The target is a PLD-like domain-containing protein.

Target sequence: MEPEVILAQLRALFERAPDFNEYTPTSRDHMTWLGQGHALISRWNRLEASSFQIASDFLPMDSIRDQNVAKIFGVIQRAISDLELTVPNATKTVFGAGEVYDVFRALNRVVASAEMSIFIIDPYLDDSVFNHYLNSRKPGVRVRLLLTKNADQLKPAAEKYIAQYGDFIEIKKTKAVHDRVIFIDGYVCWVLGQSLKDAAKAKPTYLAPLSPDVIPAKLEEYEKIWGDANVI

Starting minibinder sequence: MLKKTNPVDIKEGDTTNAYADINGVYYALLGDILLAAAIDDDGMLNAWQDPVIDDDFAKEILEEKGLKYVKTFKASQVILQEKVR

Structure prediction before any mutation:
């Protein structure tokens, strides 16, 4: 099975995950989903499939179910992140000055990878995000934009874009943001060396995934900032 | 069908070493038999012989997966489980 196919199917599997608060040892929906997950992980890395299988086998133990669910999703996320790095045309992480097209392609692949949501934090985000990147988004994917400056420049373009393309783009501004990160579906996080509008034009930059073990804490931080931020 | 191997038994005074992989999933080594394992909220090691982990796969896991030692459990701290189907 081609790595690109495994990656696509793992992303789809994650999107259709059953609610494990409703797990029972005899649930056909959970057993089917877990079986599909094990088969996909086995095609990616048979050694990692042992981790998936063990965590699945301990799900009937109520007292440790939550930790085993977290391990199952952790294995899936590691597989997705690894495949994104090892696929032909895998995300290039360092870009030289003048490699503007390579950065453009990498950022569009990140945006296109979203199945449910995109949360962009970029202090200097401007309206170029609409023309260059958001059109790569799958239909129905929700977008949140969090920025510090350029709100006056961004707002008119955002209003026109929302009027034409979608009803689920939220934009807030805050002074509390200094990072440049993109959250995909709430469990993948990319760090940028430069704002999206400036990427690789005059200076080298990078686009690198965060380790899965730090993503939940990072997301919690920015969700709190988002809750306190001002709608524009 | 599961192929029955030698029964795993834990005698008083025996110990079992637990190891973790990068995903936080545990394995236990009882003699030369690699067991699937979990540590419950009471700190007890729950382990069973998983038919998916045959002798050849167990060797590969031990050699290739980068398991890290976690803890040694006394016999009184180990619960041998039958796999839930």
């Amino acid at each position: 099975m081609e790595p690109e196919v495994i990656l696509a199917q793992l992303r789809a599997l994650f999107e259709r995950a059953p609610d494990f608060n409703e797990y029972t040892p005899t649930s056909r929906d959970h057993m089917t989903w877990l079986g599909q997950g094990h088969a996909l992980i086995s095609r990616w890395n048979r050694l990692e499939a042992s981790s998936f299988q063990i965590a699945s086998d301990f799900l009937p133990m109520d007292s440790i179910r939550d930790q085993n669910v977290a391990k199952i999703f952790g294995v899936i996320q590691r597989a997705i992140s690894d495949l994104e790095l090892t696929v032909p045309n895998a995300t290039k992480t360092v870009f030289g000055a003048g490699e503007v097209y390579d950065v453009f392609r990498a950022l569009n692949r990140v945006v296109a990878s979203a199945e449910m949501s995109i949360f962009i934090i970029d202090p200097y985000l401007d309206d170029s995000v609409f023309n260059h990147y958001l059109n790569s988004r799958k239909p129905g994917v929700r977008v949140r934009l969090l920025l510090t400056k350029n709100a006056d420049q961004l707002k008119p373009a955002a209003e026109k874009y929302i009027a034409q393309y979608g009803d689920f783009i939220e934009i807030k501004k805050t002074k509390a943001v200094h990072d440049r990160v993109i959250f995909i579906d709430g469990y993948v996080c990319w760090v940028l060396g430069q704002s999206l509008k400036d990427a690789a034009k005059a200076k080298p930059t990078y686009l690198a995934p965060l380790s899965p073990d730090v993503i939940p804490a990072k997301l919690e931080e920015y969700e709190k900032i988002w809750g306190d931020a001002n709608v524009i | 069908m599961l192929k029955k191997t030698n029964p795993v038994d834990i005698k008083e005074g025996d110990t079992t070493n637990a190891y973790a992989d990068i995903n936080g999933v545990y394995y236990a080594l009882l003699g030369d038999i690699l067991l699937a394992a979990a540590i419950d909220d009471d700190g007890m090691l729950n382990a069973w012989q998983d038919p998916v982990i045959d002798d050849d796969f167990a060797k590969e896991i031990l050699e290739e997966k980068g398991l890290k030692y976690v803890k040694t459990f006394k016999a009184s701290q180990v619960i041998l489980q039958e796999k839930v189907r």

Every structure and effect described here is a computed prediction, and none rests on a binding measurement.

## Round 1: positions 21 and 41

The binder mutations Asp21Gln and Asp41Ser give a variant that ranks lower than the starting design, which remains the incumbent. Asp21, on the first strand, hydrogen-bonds to target Ser51, while loop residue Asp41 only grazes target Ser63 and Ile64. The variant cannot be placed reliably. A longer glutamine may miss the hydrogen bond, but the two effects are not separated.

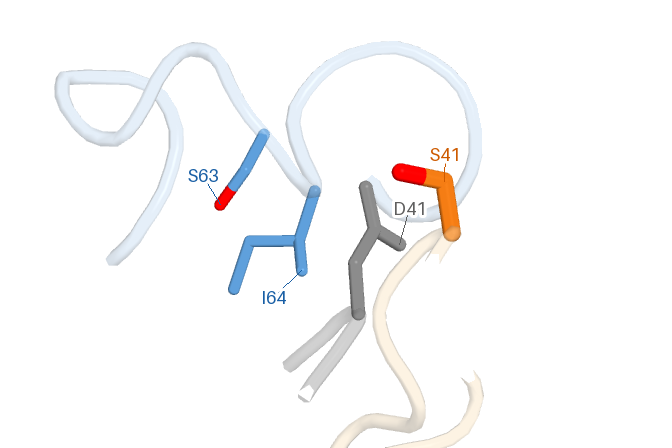
Asp41Ser beside target Ser63 and Ile64, with the old side chain gray, the new one orange and target residues blue. Dashes in these pictures mark polar contacts in a single prediction; only those that persist from model to model count as bonds in the text.

## Round 2: positions 36 and 60

With Ala36Val and Glu60Phe, computed binding goes down sharply. Ala36, on the third strand, rests against target Ile54. Glu60, in the first helix, forms a salt bridge with target Arg46 and leans on Leu47. No dependable pose emerges, but phenylalanine cannot supply the negative charge, and valine may crowd a space suited to alanine.

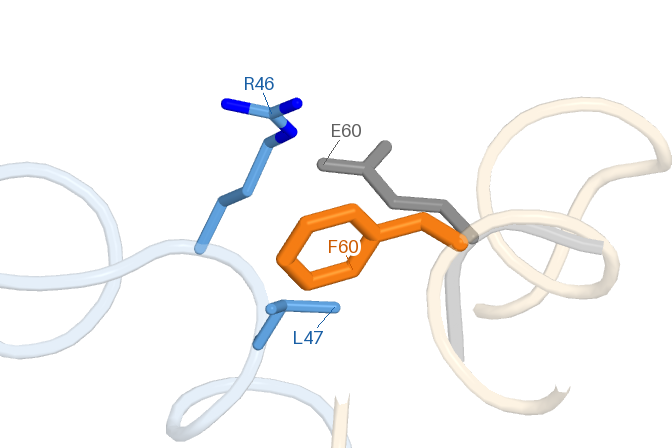
Glu60Phe, laid onto the earlier design's pose, with target Arg46 and Leu47.

## Round 3: positions 41 and 48

Asp41Gly with Trp48Tyr scores below the incumbent. Trp48, on the fourth strand, lies against target Asp57 and Phe58, whereas Asp41 is peripheral. The smaller ring may cover less of that surface, or glycine may loosen the loop. With the variant's placement uncertain, both remain conjecture.

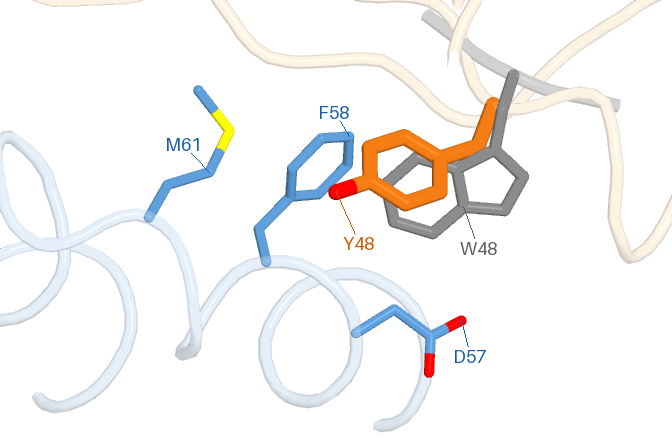
Trp48Tyr with target Asp57, Phe58 and Met61.

## Round 4: positions 60 and 64

Glu60Arg and Glu64Arg make the design far less likely to bind, by the model. Both reverse charges on the binder's first helix, where Glu60 pairs with target Arg46 and Glu64 just brushes target Leu47. The new contacts are unresolved, though replacing a salt bridge with two neighbouring positive charges plausibly pushes the helix away.

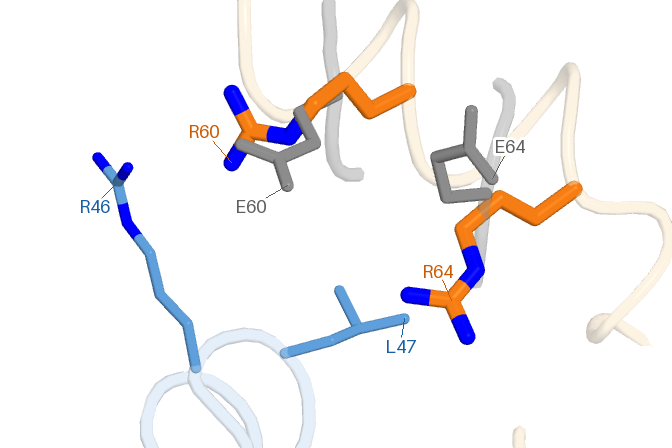
Glu60Arg and Glu64Arg with target Arg46 and Leu47.

## Round 5: positions 38 and 39

The pair Ala38Tyr and Ile39Val ranks much lower. On the third strand, Ala38 sets its methyl group against target Phe58, and Ile39 scarcely reaches target Ile64 and Gln67. The model finds no convincing arrangement for the variant. A tyrosine ring may be too large for this spot, although the valine could contribute.

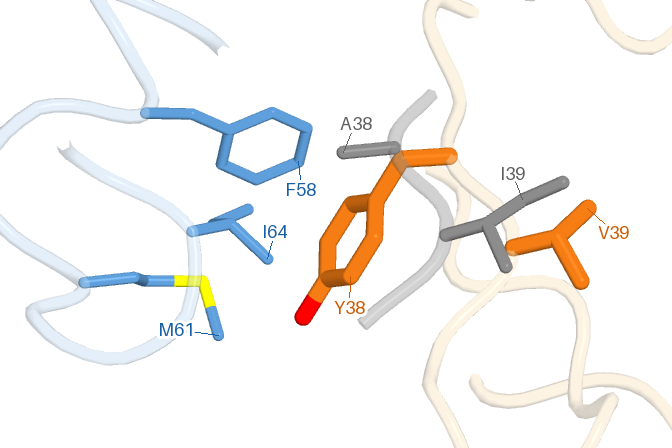
Ala38Tyr and Ile39Val with target Phe58, Met61 and Ile64.

## Round 6: positions 48 and 65

Trp48Arg with Lys65Arg scores far above the incumbent, and both mutations are carried forward. Where tryptophan simply lay against target Asp57 and Phe58, Arg48 keeps the Phe58 contact and adds a salt bridge to Asp57 and a hydrogen bond to its backbone. Arginine suits such a mixed patch, having a nonpolar stem and a charged tip.

At position 65, lysine's hydrogen bonds to target Ser51 and the Leu47 backbone give way to a salt bridge with target Glu48. Arg65 lies along target Leu47 and Glu48, but also approaches the like charge of target Arg78. Binder Asn23 loses its packing against target Ser51. This round cannot divide the credit between the arginines.

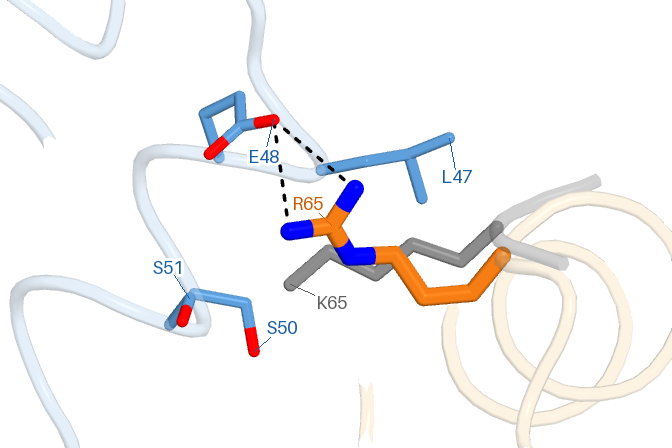
Lys65Arg with target Leu47, Glu48, Ser50 and Ser51.

## Round 7: positions 36 and 57

Computed binding drops steeply with Ala36Lys and Phe57Ser. In the incumbent, Ala36 meets target Ile54, and Phe57 extends from the first helix across target Arg46, Leu47 and Ser50. No trustworthy pose results. A long, charged residue facing isoleucine and the loss of a broad aromatic surface are both plausible causes.

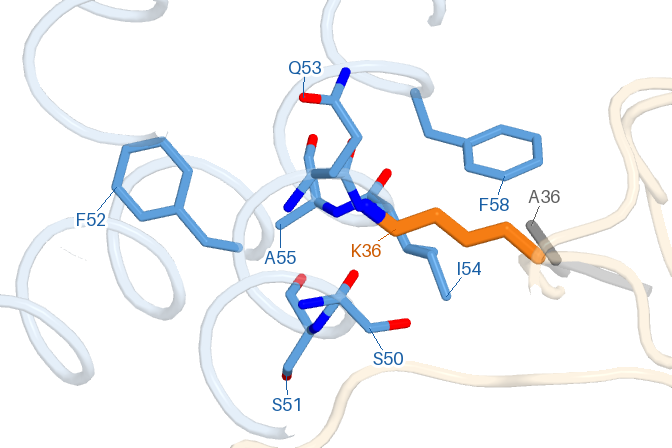
Ala36Lys, laid onto the earlier design's pose, with target Ser50 through Ala55 and Phe58.

## Round 8: positions 27 and 61

A variant carrying Tyr27Glu and Ile61His scores far below the incumbent. Tyr27, on the second strand, hydrogen-bonds to target Ser50 and presses against Ile54, while helix residue Ile61 lightly touches target Leu47 and Ser50. The variant's geometry is uncertain, but both mutations put more polar groups near hydrophobic target side chains, probably a poor match.

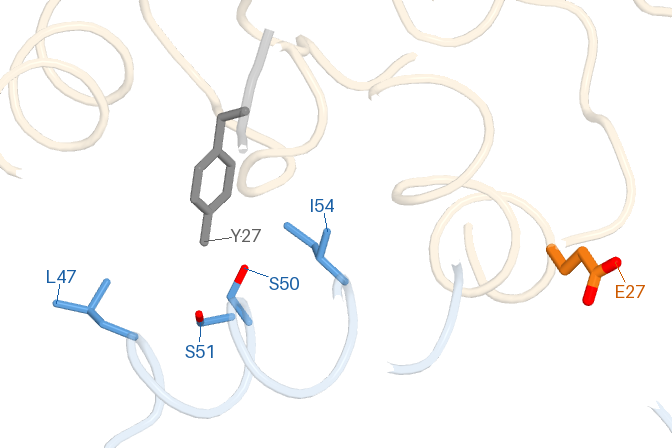
Tyr27Glu, laid onto the earlier design's pose, with target Leu47, Ser50, Ser51 and Ile54.

## Round 9: positions 46 and 53

Asn46Trp with Ile53His ranks about level with the incumbent, which stays. On the fourth strand, tryptophan contacts target Met61 just as asparagine does. Loop residue His53 turns a marginal contact with target Ser50 into packing and a hydrogen bond, but binder Phe57 loses touch with that serine. Binder Asp50 also moves away from target Asp57. The gains and losses may cancel.

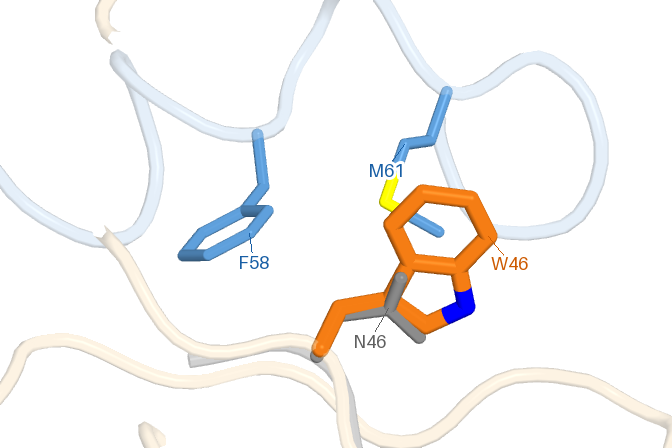
Asn46Trp with target Phe58 and Met61.

## Round 10: positions 37 and 65

By the model, Ala37Ile and Arg65Lys leave the design much less likely to bind. Ala37, on the third strand, sits at the fringe of target Ile54 and Phe58, and Arg65 pairs with target Glu48. The variant has no reliable pose. Since the starting design accommodates Lys65, suspicion falls on the bulkier Ile37, though it is not tested alone.

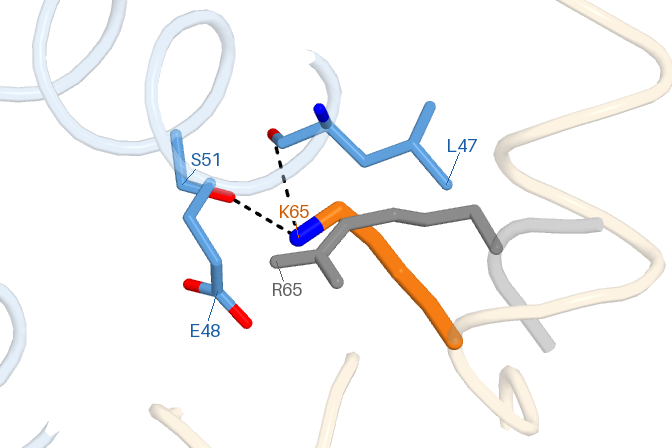
Arg65Lys with target Leu47, Glu48 and Ser51.

## Round 11: position 48

Arg48Tyr on its own ranks far lower. Arg48 engages both the side chain and backbone of target Asp57 while resting on Phe58, and with tyrosine the model no longer settles on a pose. This isolates the value of arginine over tyrosine here, probably because a neutral ring offers packing without a complementary charge.

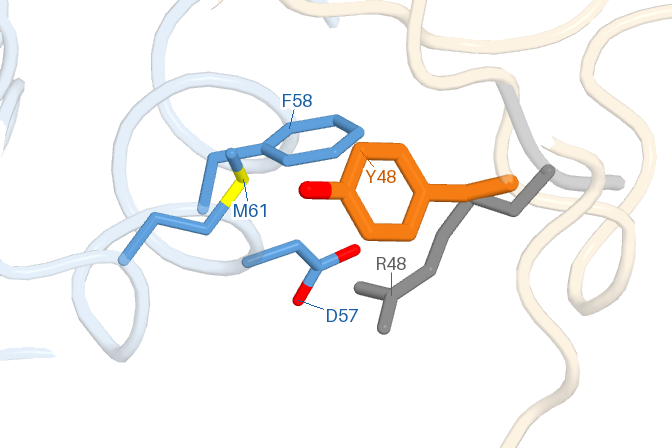
Arg48Tyr, laid onto the earlier design's pose, with target Asp57, Phe58 and Met61.

## Round 12: positions 57 and 65

Phe57Asp and Arg65Leu send computed binding far down. The binder's new Asp57 holds no steady contact, abandoning phenylalanine's place on target Arg46, Leu47 and Ser50. Leu65 still touches target Leu47 but cannot form the salt bridge to Glu48.

Elsewhere, binder Arg48 loses its hydrogen bond to the target backbone, and binder Glu60 slips off target Leu47. These losses appear to outweigh any relief as binder Asp50 leaves target Asp57.

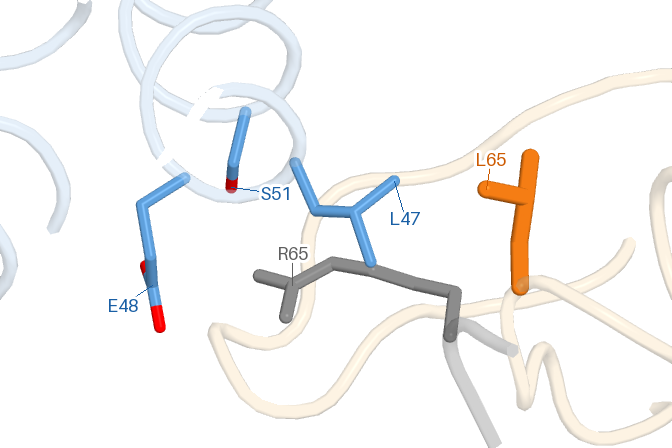
Arg65Leu with target Leu47, Glu48 and Ser51.

## Round 13: positions 50 and 60

Together, Asp50Ile and Glu60Ser score far below the incumbent. The first removes a loop charge close to the like-charged target Asp57, and the second removes the partner of target Arg46. The resulting complex is poorly defined. Every variant lacking Glu60 fares much worse, which suggests its salt bridge matters, although each carries a second mutation.

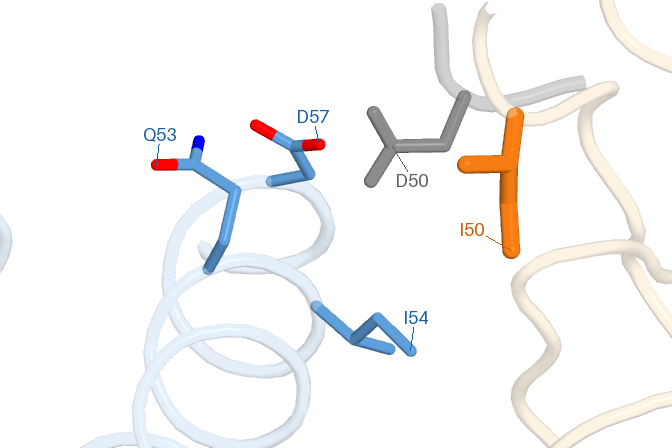
Asp50Ile, laid onto the earlier design's pose, with target Gln53, Ile54 and Asp57.

## Round 14: position 65

Arg65Gly ranks higher and becomes the incumbent. Glycine gives up the salt bridge with target Glu48 and hardly touches Leu47, but it also removes the positive charge near target Arg78. Binder Ile61 now settles against target Leu47, and binder Asp50 draws away from target Asp57.

Less repulsion and closer helix packing may more than repay the lost bridge. Because arginine proves dispensable here, Ala37Ile and Phe57Asp look the likelier causes in rounds 10 and 12.

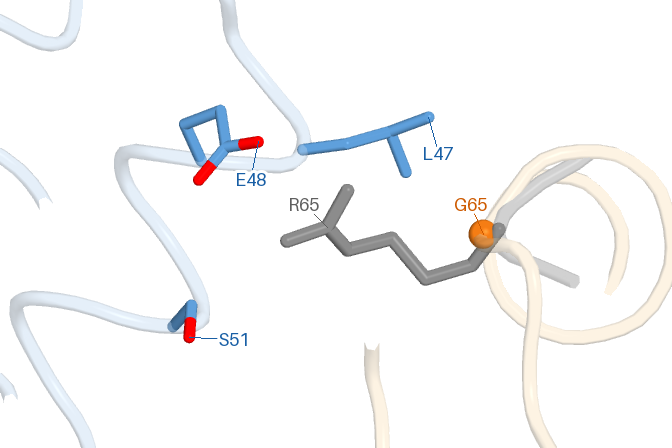
Arg65Gly with target Leu47, Glu48 and Ser51.

## Round 15: positions 57 and 61

With Phe57Met and Ile61Tyr, the design is far less likely to bind, by the model. Met57 keeps phenylalanine's contacts with target Arg46, Leu47 and Ser50. Tyr61 stays against target Leu47 and adds a hydrogen bond to its backbone, and binder Pro51 gains contact with target Gln53 and Ile54. Although binder Asp50 returns near target Asp57, the contacts do not explain so large a fall.

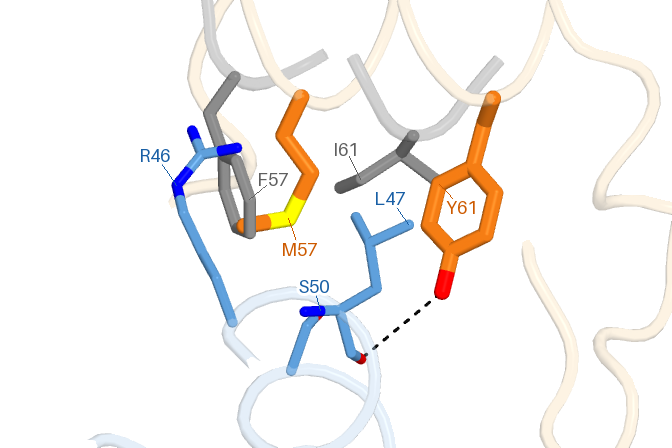
Phe57Met and Ile61Tyr with target Arg46, Leu47 and Ser50.

## Round 16: positions 16 and 52

Computed binding goes up with Thr16Leu and Val52Asp, and both are kept. Position 16, on the first strand, has no lasting target contact before or after. Loop residue Val52 has none in the incumbent, and Asp52 only skims target Gln53.

The larger shifts lie elsewhere. Binder Val84 and Arg85 come to rest on target Asp57 and Gln53, respectively. Binder Arg48 loses its packing against target Asp57, and binder Asp50 approaches that residue again. The benefit may be indirect, and neither mutation can be singled out.

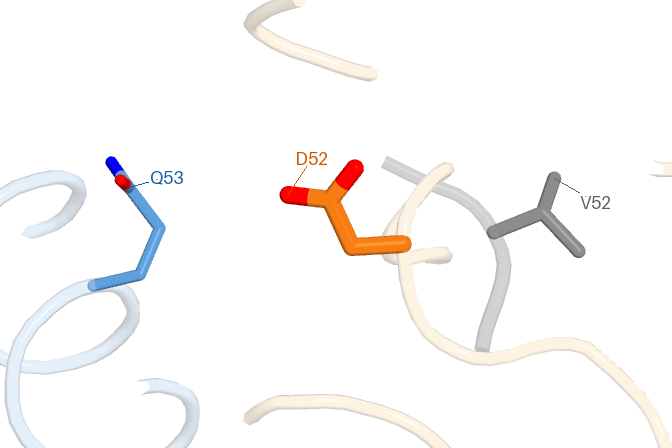
Val52Asp beside target Gln53, with the old binder laid onto the new pose.

## What the predictions favor

The best design is the round 16 variant. It carries Thr16Leu, Trp48Arg, Val52Asp and Lys65Gly, ranks far higher than the start, and has a confidently predicted interface.

Final sequence: MLKKTNPVDIKEGDTLNAYADINGVYYALLGDILLAAAIDDDGMLNARQDPDIDDDFAKEILEEGGLKYVKTFKASQVILQEKVR

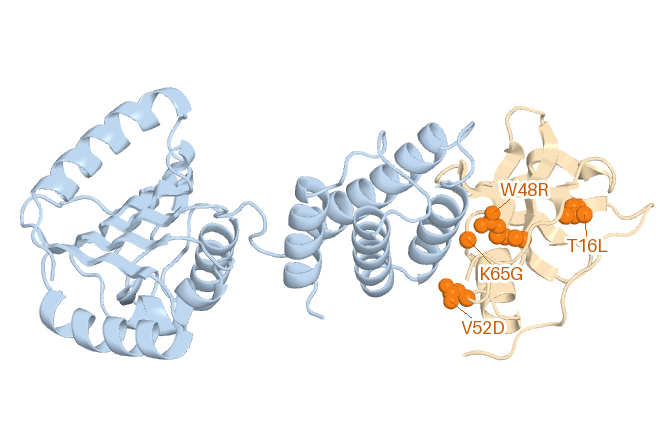
The whole final complex, with the target pale blue, the binder pale orange and side chains that differ from the start as orange spheres.

The predictions favor a binder that covers target Leu47, Ile54 and Phe58 closely. Phe57 and Ile61 serve the first, Val25, Tyr27 and a small Ala36 the second, and a small Ala38 the third. Polar groups border this core: binder Asp21 bonds to target Ser51, Tyr27 to target Ser50, Asn23 to target Glu48, Ser51 and Arg78, and the Gly24 backbone to target Lys71. Acidic Glu60 pairs with target Arg46.

The clearest preferences, each tested singly, are arginine over tyrosine at binder position 48 and glycine over arginine at 65. In the final complex, Arg48 holds target Phe58 and the backbone of target Asp57, while binder Arg85 supplies the salt bridge to that aspartate.

Paired mutations argue, less decisively, against bulk at binder positions 36 to 38, against replacing the rings at 27 and 57, and against removing or reversing the charge at 60. An added hydrogen bond or salt bridge does not by itself ensure stronger predicted binding.